The target is the N-terminal domain-containing protein of the PadR family of transcription regulators, from Bacillota.

Target sequence: MAYNGGPMTEAMYYVLLALMRPNHGYQLMHAITEVSNDRLKMGPGTLYGVLSRMQKDGLILLAEDDGRRKTYQITPKGEHALRIEYGRLKALIEDSSILREVDEDE

The site took in three stretches of the target: His24 to His30, Lys41 to Leu51, and Asp65 to Tyr72. The first two were largely helical, while the third formed strands and a loop rich in basic residues.

The binder was a helical miniprotein of 94 residues, starting from this sequence: EESILELIEEAVENASLDESQRRLARYGLYRFFVYDEELAEELTDEELEELAEAIEEAVEEVAASEATEEDILEFFWNYYEEFMEEIEEERAAA

Predicted structure:
Amino acid sequence: MAYNGGPMTEAMYYVLLALMRPNHGYQLMHAITEVSNDRLKMGPGTLYGVLSRMQKDGLILLAEDDGRRKTYQITPKGEHALRIEYGRLKALIEDSSILREVDEDE
Amino acid sequence: EESILELIEEAVENASLDESQRRLARYGLYRFFVYDEELAEELTDEELEELAEAIEEAVEEVAASEATEEDILEFFWNYYEEFMEEIEEERAAA
């Protein structure tokens, strides 16, 4: 695991993925639903908690606050963490050959 | 909880909102302040007073603007976020 926060949760993964471009509160909840193909519908409290944790850990930063809207974006540290987790997940899938032999493989 | 529900209903009933705005404001307030798992935790009496002020401000801002549906939901997210930040600061200072 590359960053200090331990294993990345699915919620953290999708929030970071959605913040590869700057985004803000309510729209971010919508973006997460879309990028996950409706598999993850994040409520306000969960999103607030994940944003707060990731900001403390330096994975995201507050890019803009005009008093009406707070816009977040991923940091270089966050992008690095996201890419490490992507590689970990890819390795898990590649290691799962016995599951692929059961289902398909022609 | 029940007292938060009463705060929401009073604020929505007293505001100068049309039917569409009232329904959306009620839905947004319920989603951000009643059905949210983080806020479902217990609030102190002082925190409830702060919540009542935040709800009133959010509803007044909706009433004062020609906000779209998206704008209204973003307003409530912003008030939710500020309320949670204030609560966390107060609890950390205690």

All structures and effects described here were computed, and none was confirmed by experiment. Each design was made from, and compared with, the best so far, called the baseline. The starting binder could not be placed reliably on the target.

## Design 1: F32L/L73V

When F32L/L73V was introduced, predicted binding was essentially unchanged. Both substitutions shrank hydrophobic side chains, in binder helices 2 and 4 respectively. The binder still had no dependable placement, and neither was kept.

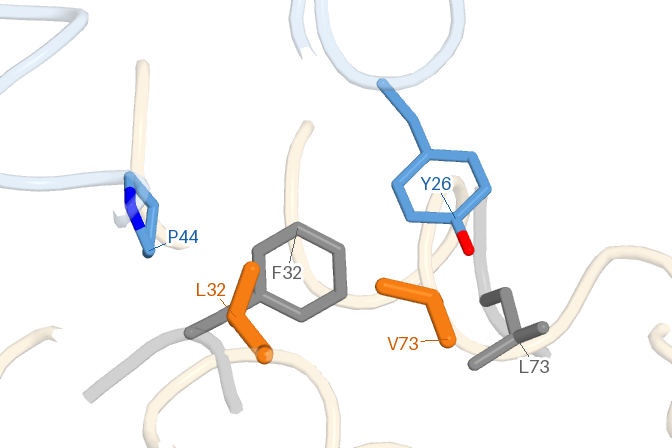
F32L/L73V near target Tyr26 and Pro44, with the old binder laid onto the new pose (old side chains gray, new ones orange, target residues blue). In every panel, a dashed line is a polar contact in that particular model; the description keeps to bonds found in a majority of the models.

## Design 2: N78T

The change was N78T, and the modelled hold on the target was neither tighter nor looser. A small, branched alcohol replaced an amide in helix 4 without settling the binder's position, so the baseline stayed.

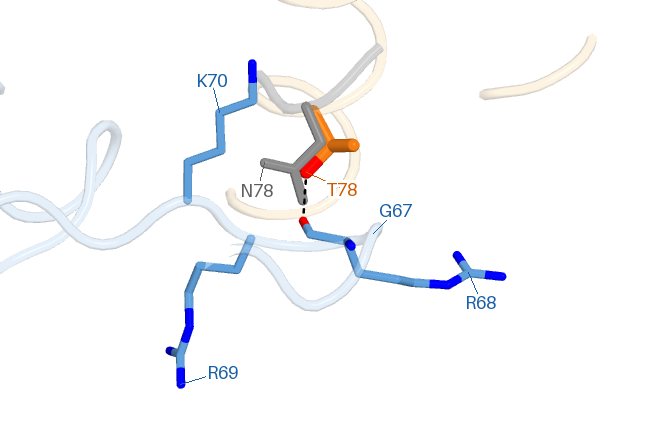
N78T beside target Gly67, Arg68, Arg69 and Lys70.

## Design 3: E85R

E85R amounted to a neutral substitution for predicted binding. It reversed a charge on helix 4, but neither version gave trustworthy contacts, and it was dropped.

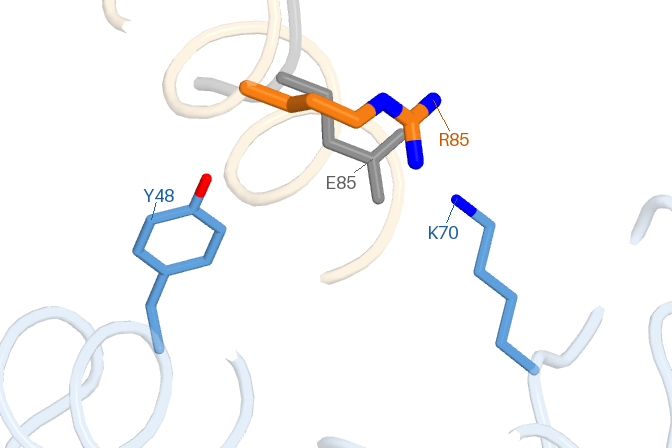
E85R with target Tyr48 and Lys70.

## Design 4: Y80N

What Y80N did to computed binding was reduce it. Helix 4 traded a large aromatic ring for a short polar group. Lost packing surface was a possible cause, though there was no reliable structure to check.

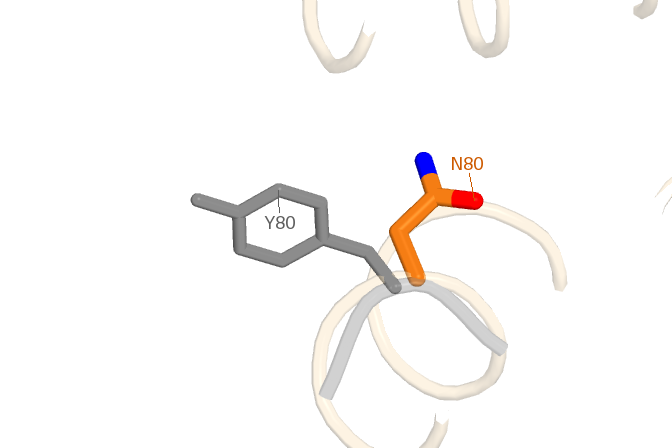
Y80N, with the old binder laid onto the new pose and no target residue near enough to draw.

## Design 5: D36E/N78F/Y80M

With D36E/N78F/Y80M made, binding was expected to be poorer. A loop acid grew longer, while helix 4 gained one ring and lost another. The placement remained uncertain, leaving the decline unexplained.

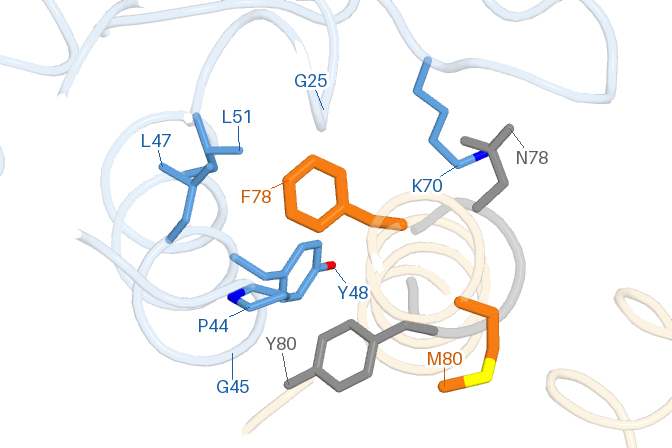
N78F/Y80M among target Gly25, Pro44, Leu47, Tyr48 and Lys70.

## Design 6: E81M/E85P/E88P

Introducing E81M/E85P/E88P weakened predicted binding. Three acids left helix 4, and no contacts could be assigned. Proline cannot donate a backbone hydrogen bond, so two of them may have disrupted the helix.

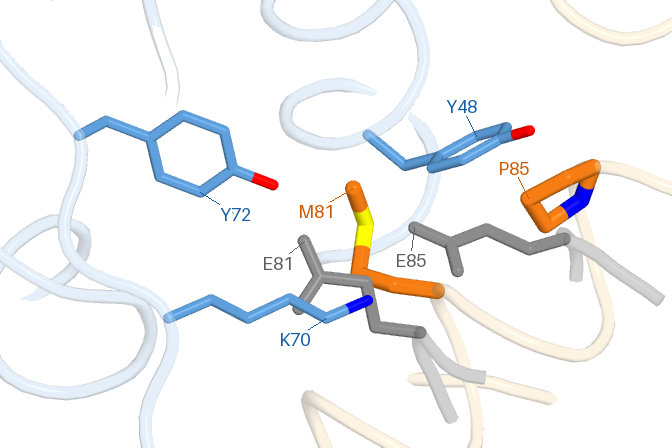
E81M/E85P near target Tyr48, Lys70 and Tyr72.

## Design 7: D36T/N78M/E81D

The change was D36T/N78M/E81D, and the computed hold was looser. A binder loop lost a charge, and helix 4 received a hydrophobic side chain and a shorter acid. Without a credible docking, contacts offered no explanation. The starting sequence remained the baseline.

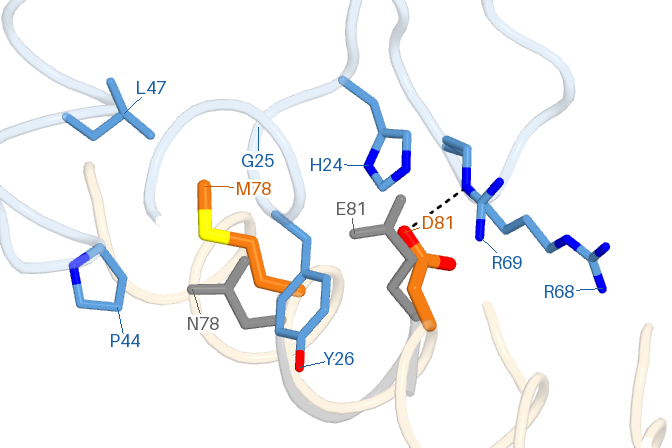
N78M/E81D near target His24, Tyr26, Pro44 and Arg68, with the old binder laid onto the new pose.

## Design 8: I4V/L73M

I4V/L73M was an upgrade to predicted binding and became the baseline. The binder now took a well-defined position, with its Met73, in helix 4, resting against target Tyr26. Methionine's flexible, sulfur-containing chain suits aromatic rings. Binder Val4, in helix 1, made no consistent contact, so Met73 was the likelier contributor, although the two were not tested separately.

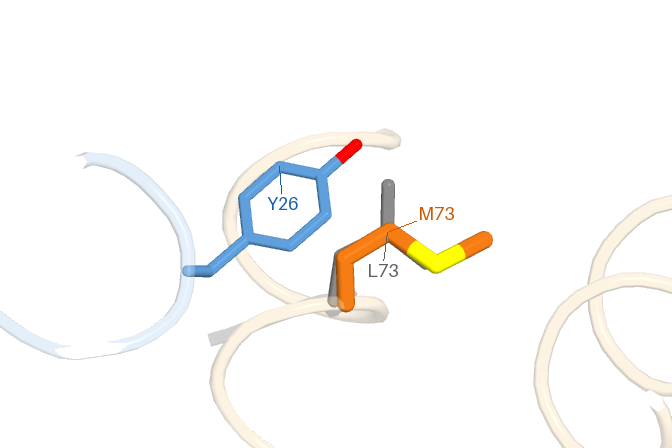
L73M beside target Tyr26.

## Design 9: E81G

Relative to the new baseline, E81G reduced modelled binding. Binder Glu81, in helix 4, had lain against target Tyr48 and Lys70 and hydrogen-bonded to target Tyr72. With glycine, the placement became uncertain again, probably because glycine offers no side chain for packing and tends to destabilize helices.

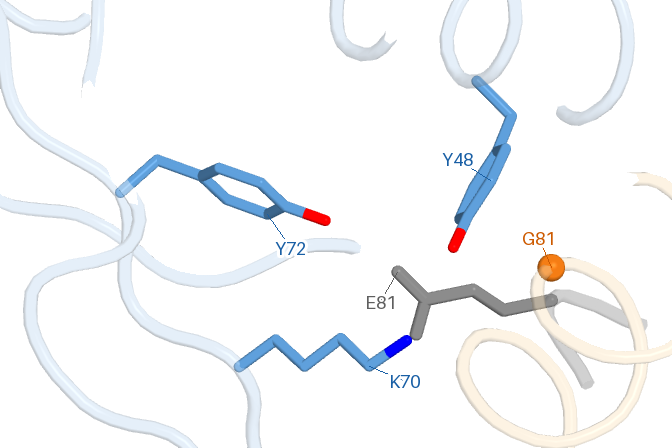
E81G with target Tyr48, Lys70 and Tyr72.

## Design 10: L39T/Y80E/E88M

Once L39T/Y80E/E88M was made, binding was expected to be far poorer, and the defined docking disappeared. Binder Tyr80 had covered target Pro44, Gly45 and Tyr48 and hydrogen-bonded to the Gly45 backbone. Binder Glu88 had touched and hydrogen-bonded to target Tyr48, whereas Leu39, in a binder loop, had no lasting contact. Putting a charge on that largely nonpolar patch was plausibly costly, but the other substitutions could have contributed.

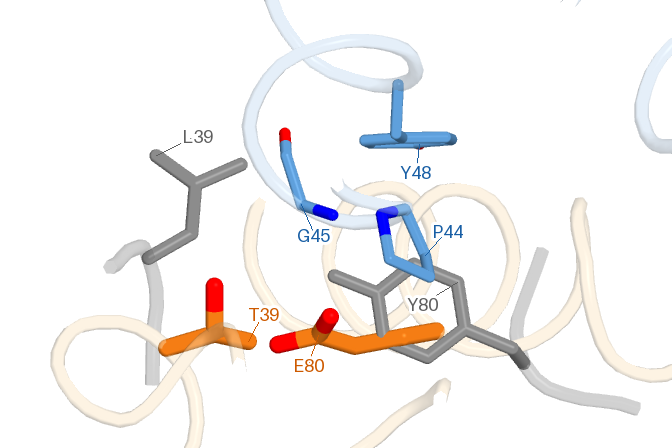
Y80E and L39T laid onto the earlier design's pose, with target Pro44, Gly45 and Tyr48.

## Design 11: Y80F

When Y80F was introduced, predicted binding improved, and the substitution was kept. Removing the hydroxyl ended the hydrogen bond to target Gly45, and the ring left Tyr48 while staying on Pro44 and Gly45. A backbone hydrogen bond from binder Glu85 to target Tyr48 also went.

In exchange, binder Arg31 hydrogen-bonded to target Tyr26, and binder Phe33 and Tyr35 met target Pro44 and Lys41 respectively. The ring seemed to matter more than its hydroxyl, whose removal may have let helix 2 and the next loop settle closer.

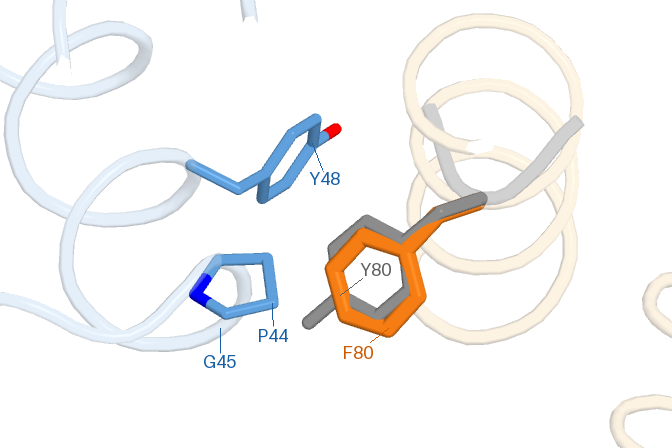
Y80F with target Pro44, Gly45 and Tyr48.

## Design 12: D36E/E81V/A94Q

The change was D36E/E81V/A94Q, and the modelled hold was tighter, so all three were carried forward. In the binder loop, Glu36 kept the aspartate's contact with target Pro44 and its hydrogen bond to the Gly45 backbone, but left Gly43. The binder's terminal residue 94 stayed out of the interface.

Binder Val81 still packed against target Tyr48 and Lys70, giving up the salt bridge to Lys70 and the hydrogen bond to Tyr72. Binder Trp77 and Asn78 also reached target Lys70, and Asn78 bonded to the backbone of target Gly67. Together with E81G, this suggested that position 81 needed packing more than charge.

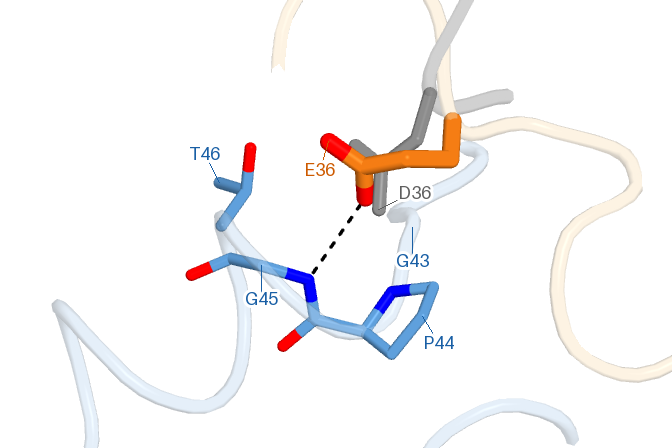
D36E beside target Gly43, Pro44, Gly45 and Thr46.

## Design 13: F32Y/F80M

F32Y/F80M was a large downgrade to predicted binding and left the binder without a reliable position. Binder Phe32 had sat against target Met29 and Pro44, and binder Phe80 against target Pro44 and Gly45. Adding a hydroxyl to one ring and removing the other ring probably disturbed the packing around that proline, though their effects could not be separated.

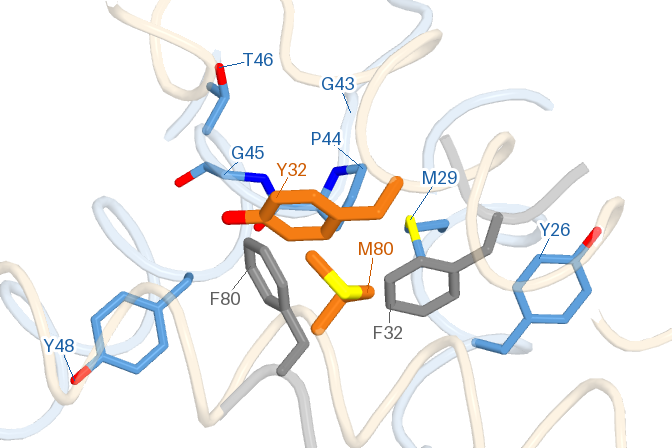
F32Y/F80M laid onto the earlier design's pose, near target Tyr26, Met29, Pro44, Gly45 and Tyr48.

## Design 14: E70Q

What E70Q did to computed binding was lower it. Binder Glu70, in helix 4, had no persistent contact, and the glutamine only grazed target Tyr26 and Gln27. These contacts did not explain the loss, although the acid may have provided longer-range attraction to the basic site.

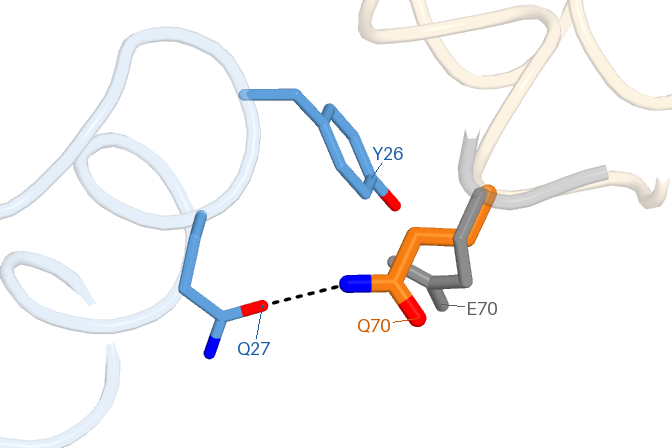
E70Q near target Tyr26 and Gln27.

## Design 15: R31Y/E70L/N78Q

With R31Y/E70L/N78Q, binding was predicted to be poorer. Binder Tyr31, in helix 2, replaced a hydrogen bond to target Tyr26 with packing against Tyr26, Met29 and Pro44, and binder Leu70 met target Tyr26 and Gln27. Binder Gln78 touched target Gly67 and Lys70 but hydrogen-bonded to Asp65 instead of the Gly67 and Arg68 backbone.

Elsewhere, binder Phe32, Asp71 and Phe75 gained contacts, while Phe33 and Tyr35 lost their packing and Glu74 lost its hydrogen bond to target His24. The new interactions apparently did not repay those displaced, or the loss of charge at position 70.

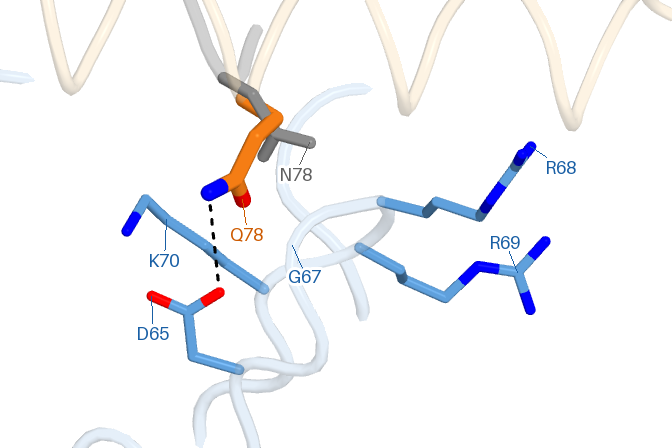
N78Q with target Asp65, Gly67, Arg68, Arg69 and Lys70.

## Design 16: F80L/M84I/E88V

Introducing F80L/M84I/E88V greatly weakened modelled binding, and the docking became unreliable. Along binder helix 4, Phe80 had covered target Pro44 and Gly45, while binder Met84 and Glu88 had held target Tyr48, the acid through a hydrogen bond as well. The branched aliphatic replacements may have fitted this surface poorly, but no single one could be blamed.

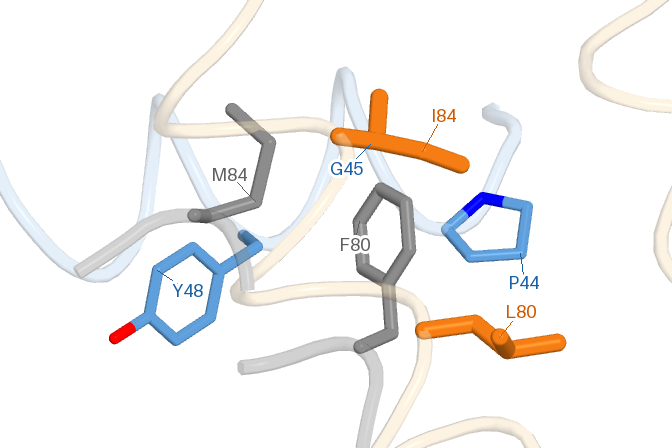
F80L/M84I near target Pro44, Gly45 and Tyr48.

## Design 17: F33L/E74D

The change was F33L/E74D, and the predicted hold was much looser. Binder Leu33, in helix 2, lost the ring's contact with target Pro44. In helix 4, Asp74 still engaged target His24 and gained a salt bridge to Arg69, but no longer touched Tyr26 or bonded to its backbone. Binder Trp77 also left target Lys70. Both replacements were shorter, so insufficient reach was a reasonable explanation.

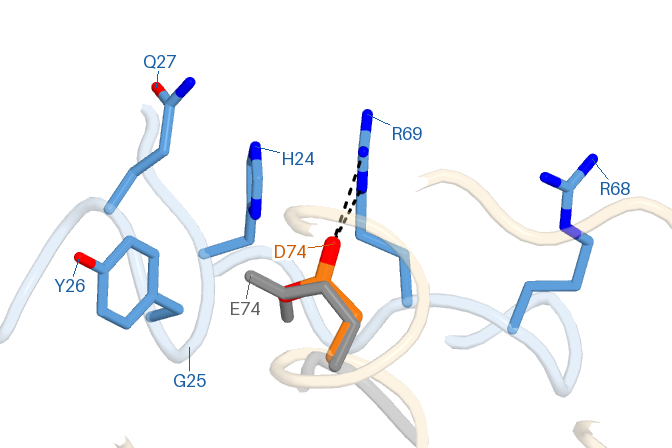
E74D among target His24, Gly25, Tyr26, Gln27, Arg68 and Arg69.

## Design 18: S16N

S16N was an upgrade to computed binding and joined the baseline. Neither residue at this binder loop position made steady contact with the target, so the interface did not explain the gain. An effect on the loop's shape was possible.

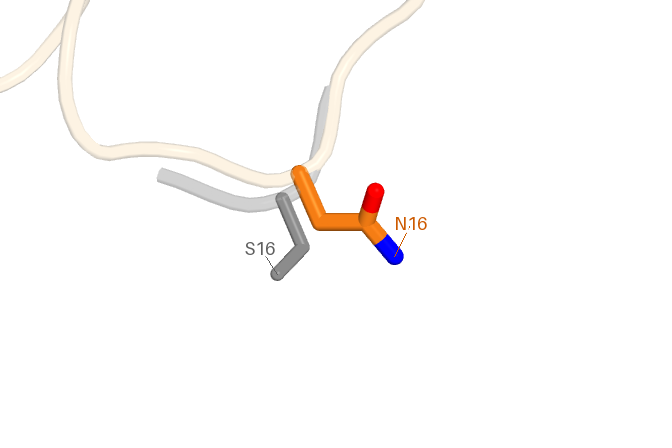
S16N, with no target residue close enough to draw.

## Design 19: E57R/S65E/N78T

What E57R/S65E/N78T did to predicted binding was improve it, and all three were kept. Binder position 57, in helix 3, remained outside the interface. In a binder loop, Glu65 formed a salt bridge with target Arg68 where serine had no stable partner. Binder Thr78 nestled against target Gly67, Arg68 and Lys70, hydrogen-bonding to the backbone of Arg68 and Arg69 rather than Gly67 and Arg68.

Binder Glu74 added a bond to the target Gly25 backbone, and binder Glu82 paired with target Lys70, while approaching the like-charged target Asp65. N78T alone had been neutral in the starting binder, so any benefit from it presumably depended on other substitutions.

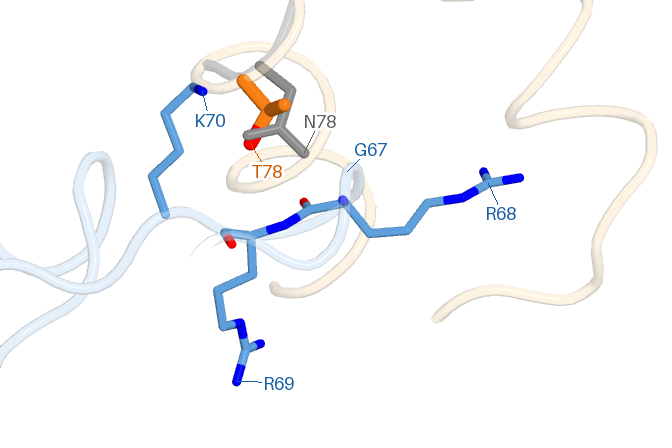
N78T with target Gly67, Arg68, Arg69 and Lys70.

## What the predictions favored

Design 19 was the best overall, with a confidently modelled interface and far better predicted binding than the start. It carried I4V/S16N/D36E/E57R/S65E/L73M/N78T/Y80F/E81V/A94Q.

Final sequence: EESVLELIEEAVENANLDESQRRLARYGLYRFFVYEEELAEELTDEELEELAEAIERAVEEVAAEEATEEDIMEFFWTYFVEFMEEIEEERAAQ

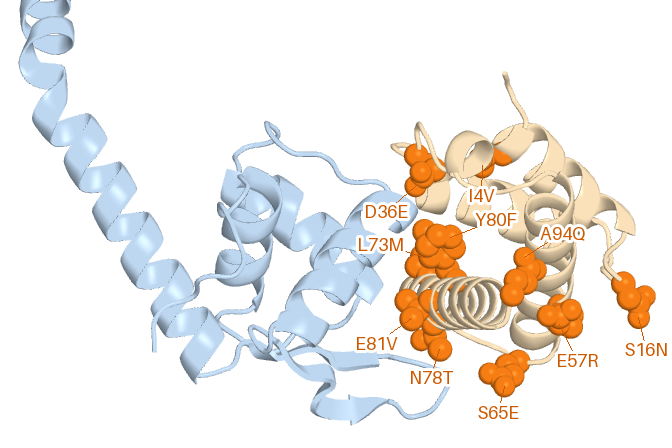
The final complex, with the target pale blue, the binder pale orange and side chains that differ from the start as orange spheres.

The predictions favored a hydrophobic face on binder helix 4, supported by helix 2. Binder Phe32, Phe33 and Phe80 surrounded target Pro44, with the clearest evidence for phenylalanine at position 80. Binder Met73 met target Tyr26, and binder Val81 and Met84 lay against target Tyr48. Binder Trp77, never varied, spanned target Gly25, Pro44, Leu47, Tyr48 and Leu51 and hydrogen-bonded to Tyr72.

Around this core, the models favored polar groups with suitable reach: binder Glu36 for the target Gly45 backbone, Glu74 for the target backbone from Gly25 to Gln27, Thr78 for the target's basic loop, and Glu88 for target Tyr48. Binder acids at 65, 71 and 82 complemented target Arg68, Arg69 and Lys70.

The predictions argued against losing the ring at binder position 80, placing glycine at 81 or neutralizing Glu70. Less directly, since these substitutions came in groups, they also discouraged prolines in helix 4, a hydroxyl on Phe32, branched residues at 84 and 88, and shorter side chains at 33 and 74.